Fitting a minibinder to a SiaC family phosphoprotein

A surface built mostly of beta strands poses an awkward chemical problem when greasy side chains lie among polar and charged ones. A binder has to cover the former without stripping water from the latter and leaving them unpartnered. Here that surface belongs to a SiaC family regulatory phosphoprotein from Marinoscillum sp., and the binder is a helical protein of 76 residues. All structures and effects on binding come from a computer model's assessment of the interface, not from measurement.

The target sequence is: MSKNQFIEFNYKEGLNLVIISGSAFHSDELESEIIKAVKSHFSKHSRLSITFNFELVDALSGRQLMNCIDQLNKIIIEPSQKLCINWMTPPNDPLMTLGKRLKNNARFPFHILER

The starting binder is: MKEKIDFENMSAKEYVEEAKKEMKKYSKKFLKYFISADLDKDSKKLFATLFLYVLYTLGDPKQAFEFALEHQKDWN

Here is the predicted structure of the unmutated complex.
């Protein structure tokens, strides 16, 4: 996450946690950065929790996130591997709609948290 | 009166201790559950961290604790 000052990745490897926050605007690297981090983490650990706390996600970045869920479904296939995704969103917001679509596609626990 | 937690700069040990402090402040039942829960060390650290993050994002200690509980069910 070196060039997108609108998205912040806070990775705490010892806690099996990453928090991704800010605003996703034409975030060409969002999918690849998440996938890279997940693969790297699972090379050494068996569990990861990802929390998304976005203020805004544009349509292109939303499609990247959907593709990301599809890739995560393919990566997290071993019974010993546990991934949880937590999605924070206001009620009655495009972020809620996106969160529900992502949740419907995920093959792993996906929690929606209303803020 | 309490200073906002600096989530970015806390160690894992600090998360557990700060979470216990906040749980006690809002409900002794939260603290009792957390202390007595049969959770491994890493799960306790994550529970505490998620509790604090949600607490400081939403300002609702009950919702924060209930989320951490639900997450923990799926974490196992």
């Amino acid at each position: 996450m070196s060039k997108n000052q609108f998205i912040e990745f806070n990775y705490k490897e010892g806690l099996n946690l990453v928090i991704i926050s800010g605003s996703a605007f034409h975030s060409d690297e969002l999918e690849s950065e998440i996938i890279k981090a997940v693969k790297s983490h699972f090379s050494k650990h068996s569990r990861l929790s990802i929390t998304f706390n976005f203020e805004l996600v544009d349509a292109l970045s939303g499609r990247q996130l959907m593709n990301c869920i599809d890739q995560l479904n393919k990566i997290i296939i071993e019974p010993s591997q546990k991934l949880c995704i937590n999605w924070m969103t206001p009620p009655n917001d495009p972020l809620m709609t996106l969160g529900k679509r992502l949740k419907n596609n995920a093959r792993f626990p996906f929690h929606i948290l209303e803020r | 009166m309490k200073e906002k937690i600096d989530f970015e700069n806390m160690s894992a040990k600090e998360y557990v201790e700060e979470a216990k402090k906040e749980m006690k402040k809002y409900s002794k039942k939260f603290l009792k559950y957390f202390i007595s829960a049969d959770l491994d060390k890493d799960s306790k650290k994550l529970f505490a961290t998620l509790f604090l993050y949600v607490l400081y994002t939403l300002g609702d200690p009950k919702q924060a604790f209930e989320f951490a509980l639900e997450h923990q069910k799926d974490w196992n």

Each variant is made from, and compared with, the best design so far, called the parent.

What does Y15→H do in the binder's second helix? Predicted binding is about the same, and the parent stays. Tyrosine rests against the target's L15, while the smaller histidine finds no lasting partner, which suggests that this contact is dispensable.

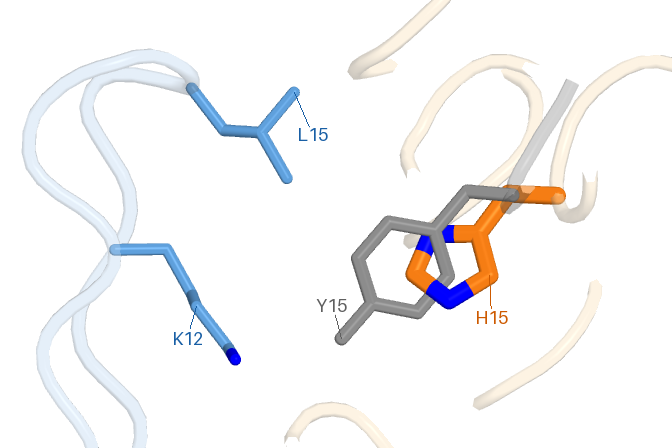
Y15→H near target K12 and L15, with the old side chain in gray, the new one in orange and target residues in blue. Throughout, dashed lines are the polar contacts of just the one model drawn; only those that persist from model to model count as bonds in the text.

How about W75→L, in the fifth helix? The variant ranks worse. Tryptophan spreads across target N16, R47, L48, S49 and C84, whereas leucine sits against K82, L83 and C84. Binder H71 and D74 also lose their packing against target H111. Leucine is greasy too, but seems too small to replace the broad double ring.

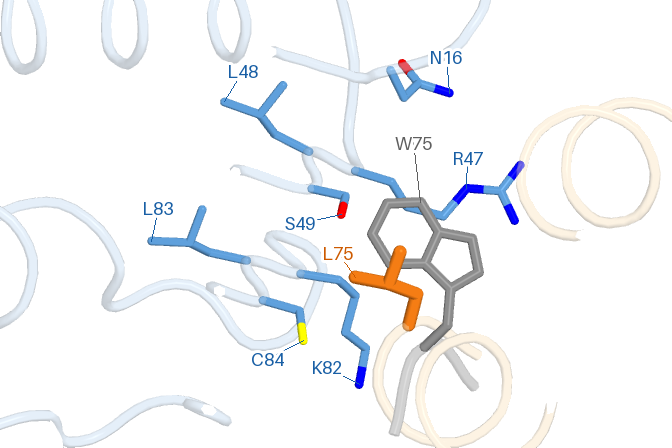
W75→L with target N16, R47 to S49, and K82 to C84.

What happens with Y15→R/N76→Q, which also alters the binder's last residue? Predicted binding is much weaker. Arginine gives up the contact with target L15 and brings a positive charge close to target K12. Glutamine loses a backbone hydrogen bond with target K82 and only grazes R47. Charge repulsion is a plausible cause, but either mutation could be responsible.

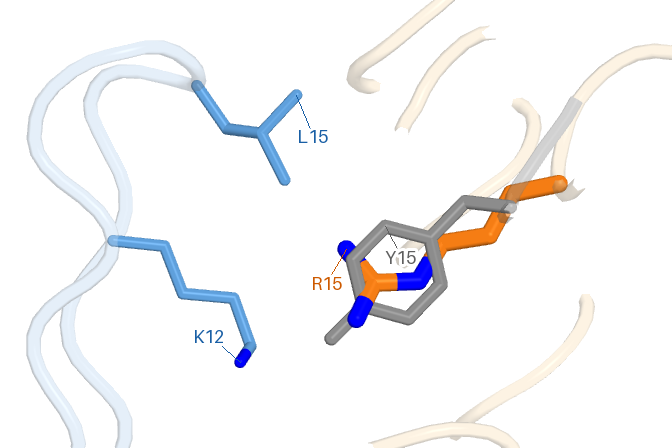
Y15→R beside target K12 and L15.

How does E8→G/L50→F, in the first and fourth helices, fare? It ranks far worse. In the parent, binder E8 brushes target K12, and L50 lightly touches target L17, S49, T51 and N86. The variant cannot be placed reliably, so its contacts are unknown. Glycine may loosen its helix, or phenylalanine may crowd the interface.

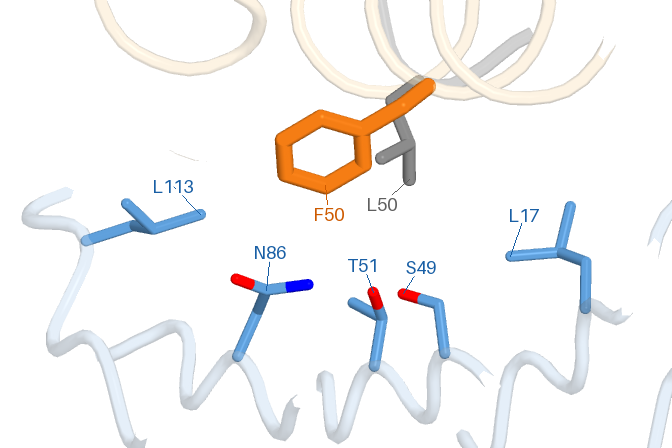
L50→F with target L17, S49, T51, N86 and L113.

What if the fifth helix takes a polar side chain through W75→Q? The calculation strongly disfavors it and finds no trustworthy bound arrangement. Glutamine can form hydrogen bonds, but presumably cannot stand in for the flat surface that tryptophan lays across the target strands around L48 and C84.

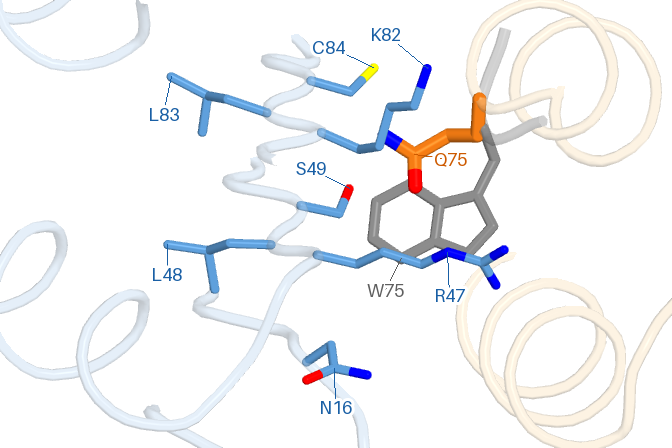
W75→Q with target N16, R47 to S49, and K82 to C84.

Where does Y15→V/S43→I, in the second and fourth helices, land? It is a poorer predicted binder. Valine hardly reaches target L15, while isoleucine settles against R47. Some contacts form elsewhere, but binder L46 and T49 lose their packing on target L15 and L17, the former with L17 and the latter with L15. Both new residues branch near the backbone, which helices tend to dislike, though their effects cannot be separated.

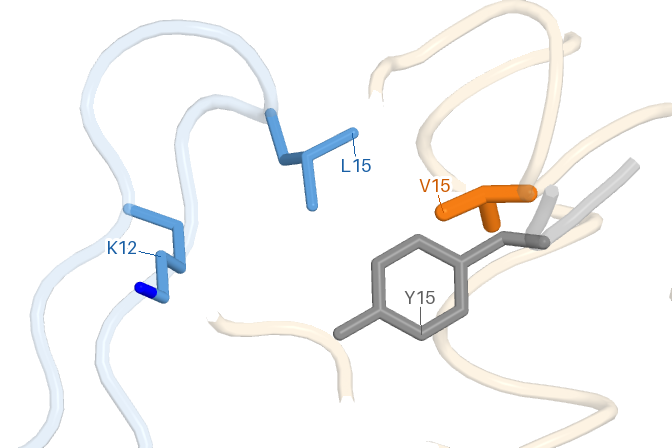
Y15→V near target K12 and L15.

What comes of T49→A, in the fourth helix? Predicted binding is stronger, and this becomes the parent. Threonine presses against target L15 and L17, while alanine only skims them, and binder Q63 gains a hydrogen bond to the backbone of target E114. A small residue that favors helices may let the binder seat more comfortably.

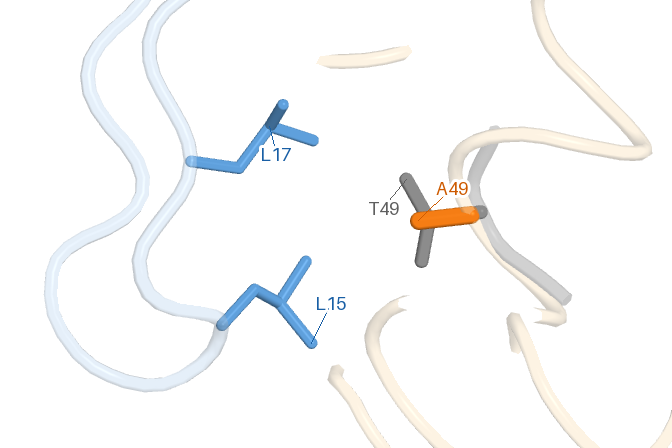
T49→A opposite target L15 and L17.

How does the new parent respond to F67→L, in the fifth helix? It ranks far worse. Leucine meets the same target residues as phenylalanine, N86, H111 and L113, so the list of partners does not explain the drop. Ring shape may help position the whole binder, since F7, D74 and W75 lose packing against target I19, H111 and N16, respectively.

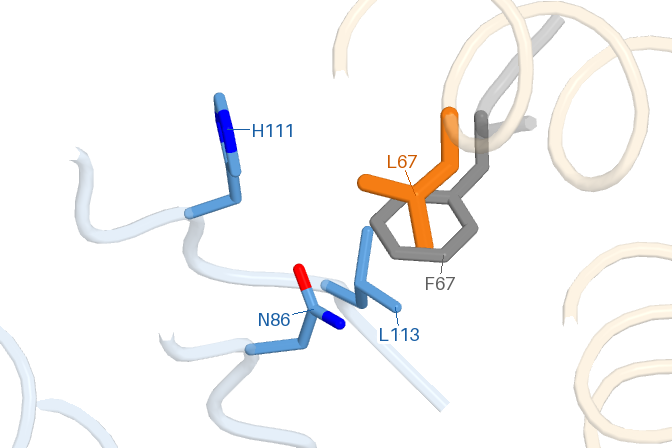
F67→L with target N86, H111 and L113.

And Q63→N, earlier in that helix? The ranking hardly moves, and the parent is kept. The shorter amide loses both the packing against target L113 and the hydrogen bond to the E114 backbone. That bond is therefore unlikely to be the main reason T49→A is favored.

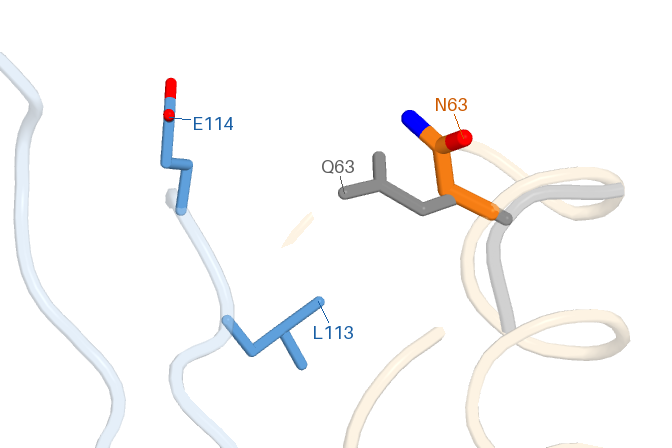
Q63→N near target L113 and E114.

What does L58→R do, late in the fourth helix? Predicted binding weakens. Leucine lies against target L113 and R115, while arginine reaches M88, E114 and R115 and hydrogen bonds to the E114 backbone. The cost of placing a positive charge beside R115 may outweigh the new contacts.

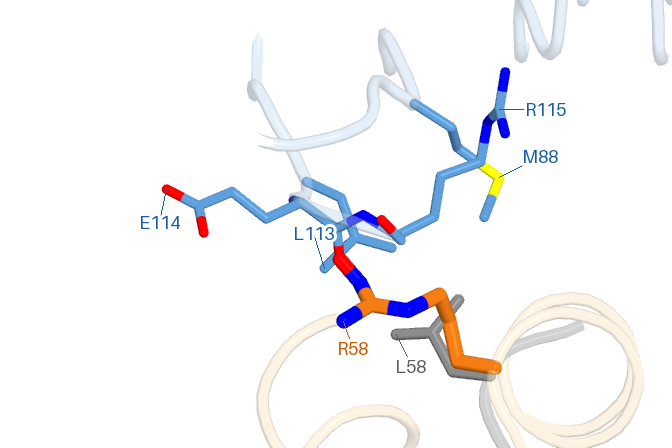
L58→R with target M88, L113, E114 and R115.

What about exchanging aromatic rings with Y15→F/F67→W? The pair is disfavored by the calculation. Phenylalanine keeps the contact with target L15, while tryptophan keeps target N86 and L113 but loses H111. Binder W75 also slips off target C84. The larger ring at 67 is the likelier culprit, although it is not tested alone.

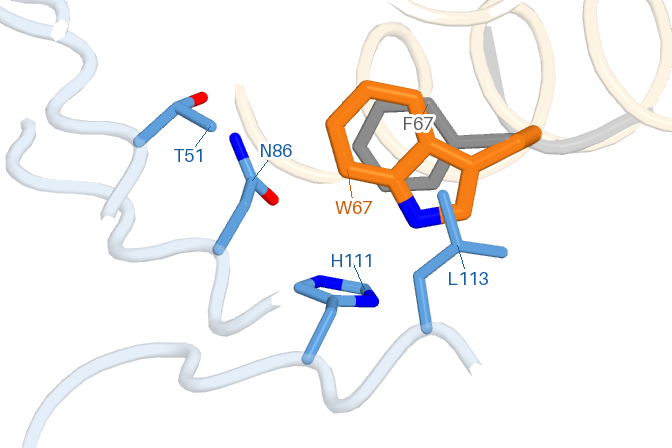
F67→W with target T51, N86, H111 and L113.

How does D40→P/W75→L, pairing a loop mutation with one in the fifth helix, turn out? It is a much poorer predicted binder. Proline removes a salt bridge to target R47, and leucine trades the wide tryptophan footprint for target K82 and C84. The earlier W75→L result implicates leucine, but proline's share is unknown.

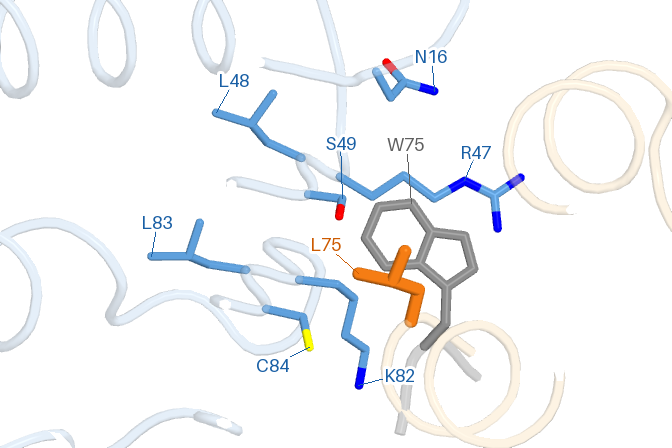
W75→L in the double mutant, with target N16, R47 to S49, and K82 to C84.

What follows from M10→Q/S43→N, in an early loop and the fourth helix? This variant ranks worse. Glutamine loses methionine's faint touch on target K12, and asparagine preserves the hydrogen bond that serine makes to target R47 in this parent. These local changes explain little, though binder W75 also loses contact with target N16.

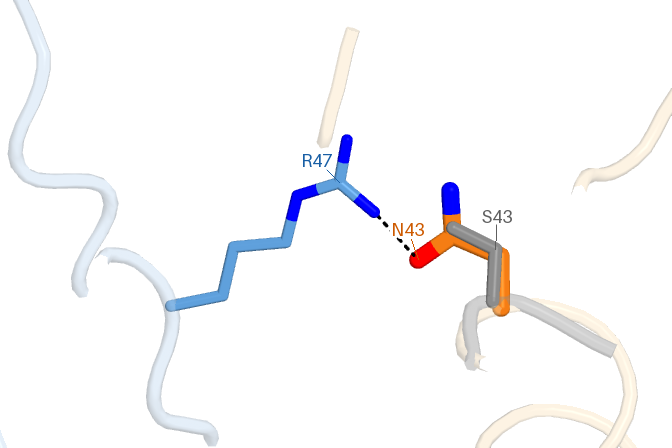
S43→N beside target R47.

What if the loop before the fourth helix carries D40→F? Predicted binding is essentially unchanged, so the parent stands. Phenylalanine finds no stable partner, and target R47 loses both the salt bridge and its hydrogen bond with binder S43. Either these matter little, or a new backbone hydrogen bond between binder W75 and R47 compensates.

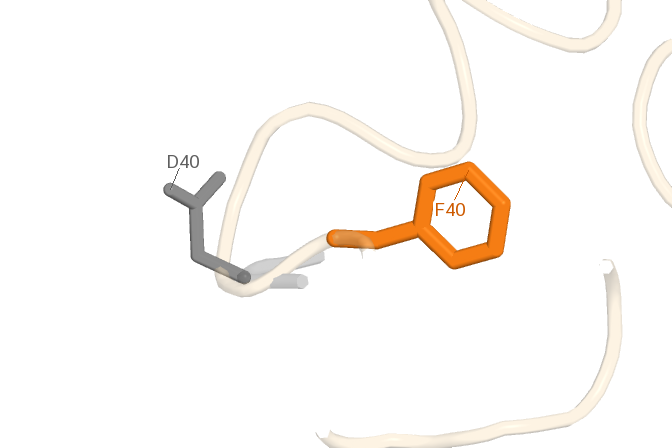
D40→F, with the old binder laid onto the new pose and no target residue close enough to draw.

How does L58→T fare in the fourth helix? It is a better predicted binder and is carried forward with T49→A. Threonine lets go of target L113 but stays against R115, and binder Y53 gains packing against target N53. A small, neutral, polar side chain may suit the neighborhood of R115 better than leucine or arginine does.

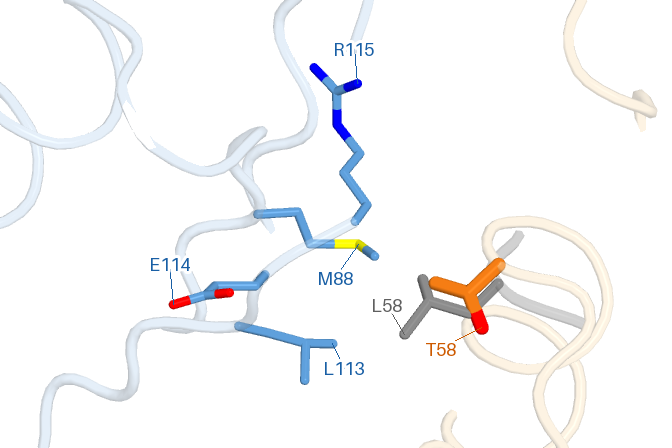
L58→T with target M88, L113, E114 and R115.

What does W75→L do in this parent? Predicted binding is far weaker. Leucine again moves to target K82, L83 and C84, abandoning the patch from N16 to S49 along with the backbone hydrogen bond to R47. Binder D74 once more loses its packing on target H111, suggesting that tryptophan also holds its neighbors in place.

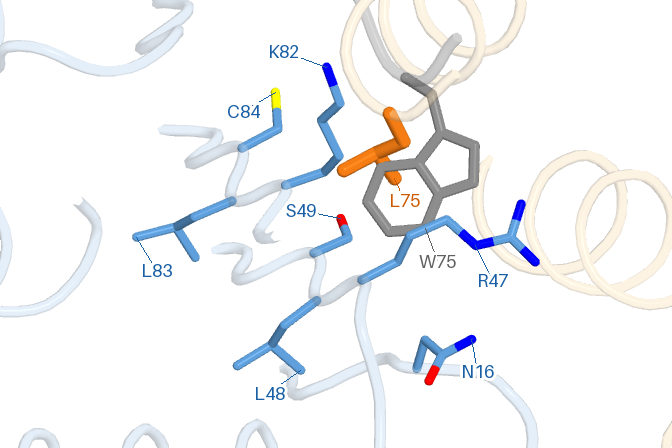
W75→L shown against target N16, R47 to S49, and K82 to C84.

And D6→E/K13→E, in the first and second helices? The calculation favors the pair, which becomes the parent. Neither position has a persistent target contact before or after. Elsewhere, binder T57 gains packing against target R115, and binder F7 loses a backbone hydrogen bond with target K12. The contacts do not account for the gain, which might reflect overall charge or helix stability.

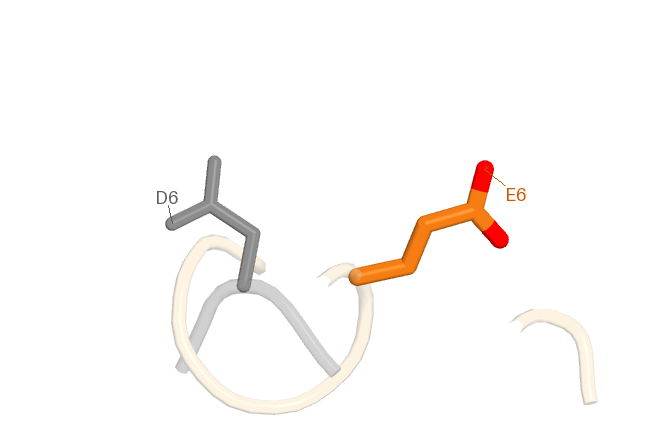
D6→E, with no target residue near enough to be shown.

That variant is the best overall. It carries D6→E/K13→E/T49→A/L58→T, ranks far better than the starting design and has a confidently predicted interface.

Its sequence is: MKEKIEFENMSAEEYVEEAKKEMKKYSKKFLKYFISADLDKDSKKLFAALFLYVLYTTGDPKQAFEFALEHQKDWN

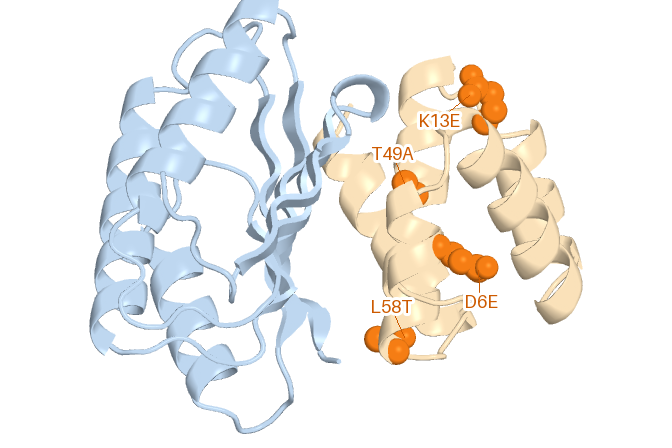
The whole final complex, with the target in pale blue, the binder in pale orange and side chains that differ from the start as orange spheres.

The predictions favor a binder that lays aromatic side chains across the target's strands. The clearest needs are tryptophan at binder position 75, spanning target N16, R47 to S49 and C84, and phenylalanine at 67, over target N86, H111 and L113. Binder Y53, against target I19, T51, N53 and M88, and binder D74, against target P109 and H111, also carry the modelled interface, though neither is mutated here.

Around these anchors, the calculation prefers small residues: alanine at binder position 49, facing target L15 and L17, and threonine at 58, beside target R115. The contacts of binder Y15, D40 and Q63 can each be lost with little predicted cost. The predictions argue against replacing the rings at 67 and 75, and against putting a positive charge next to target R115. With less certainty, because those mutations come in pairs, they also discourage a positive charge near target K12, glycine in the first helix and extra bulk at binder position 50.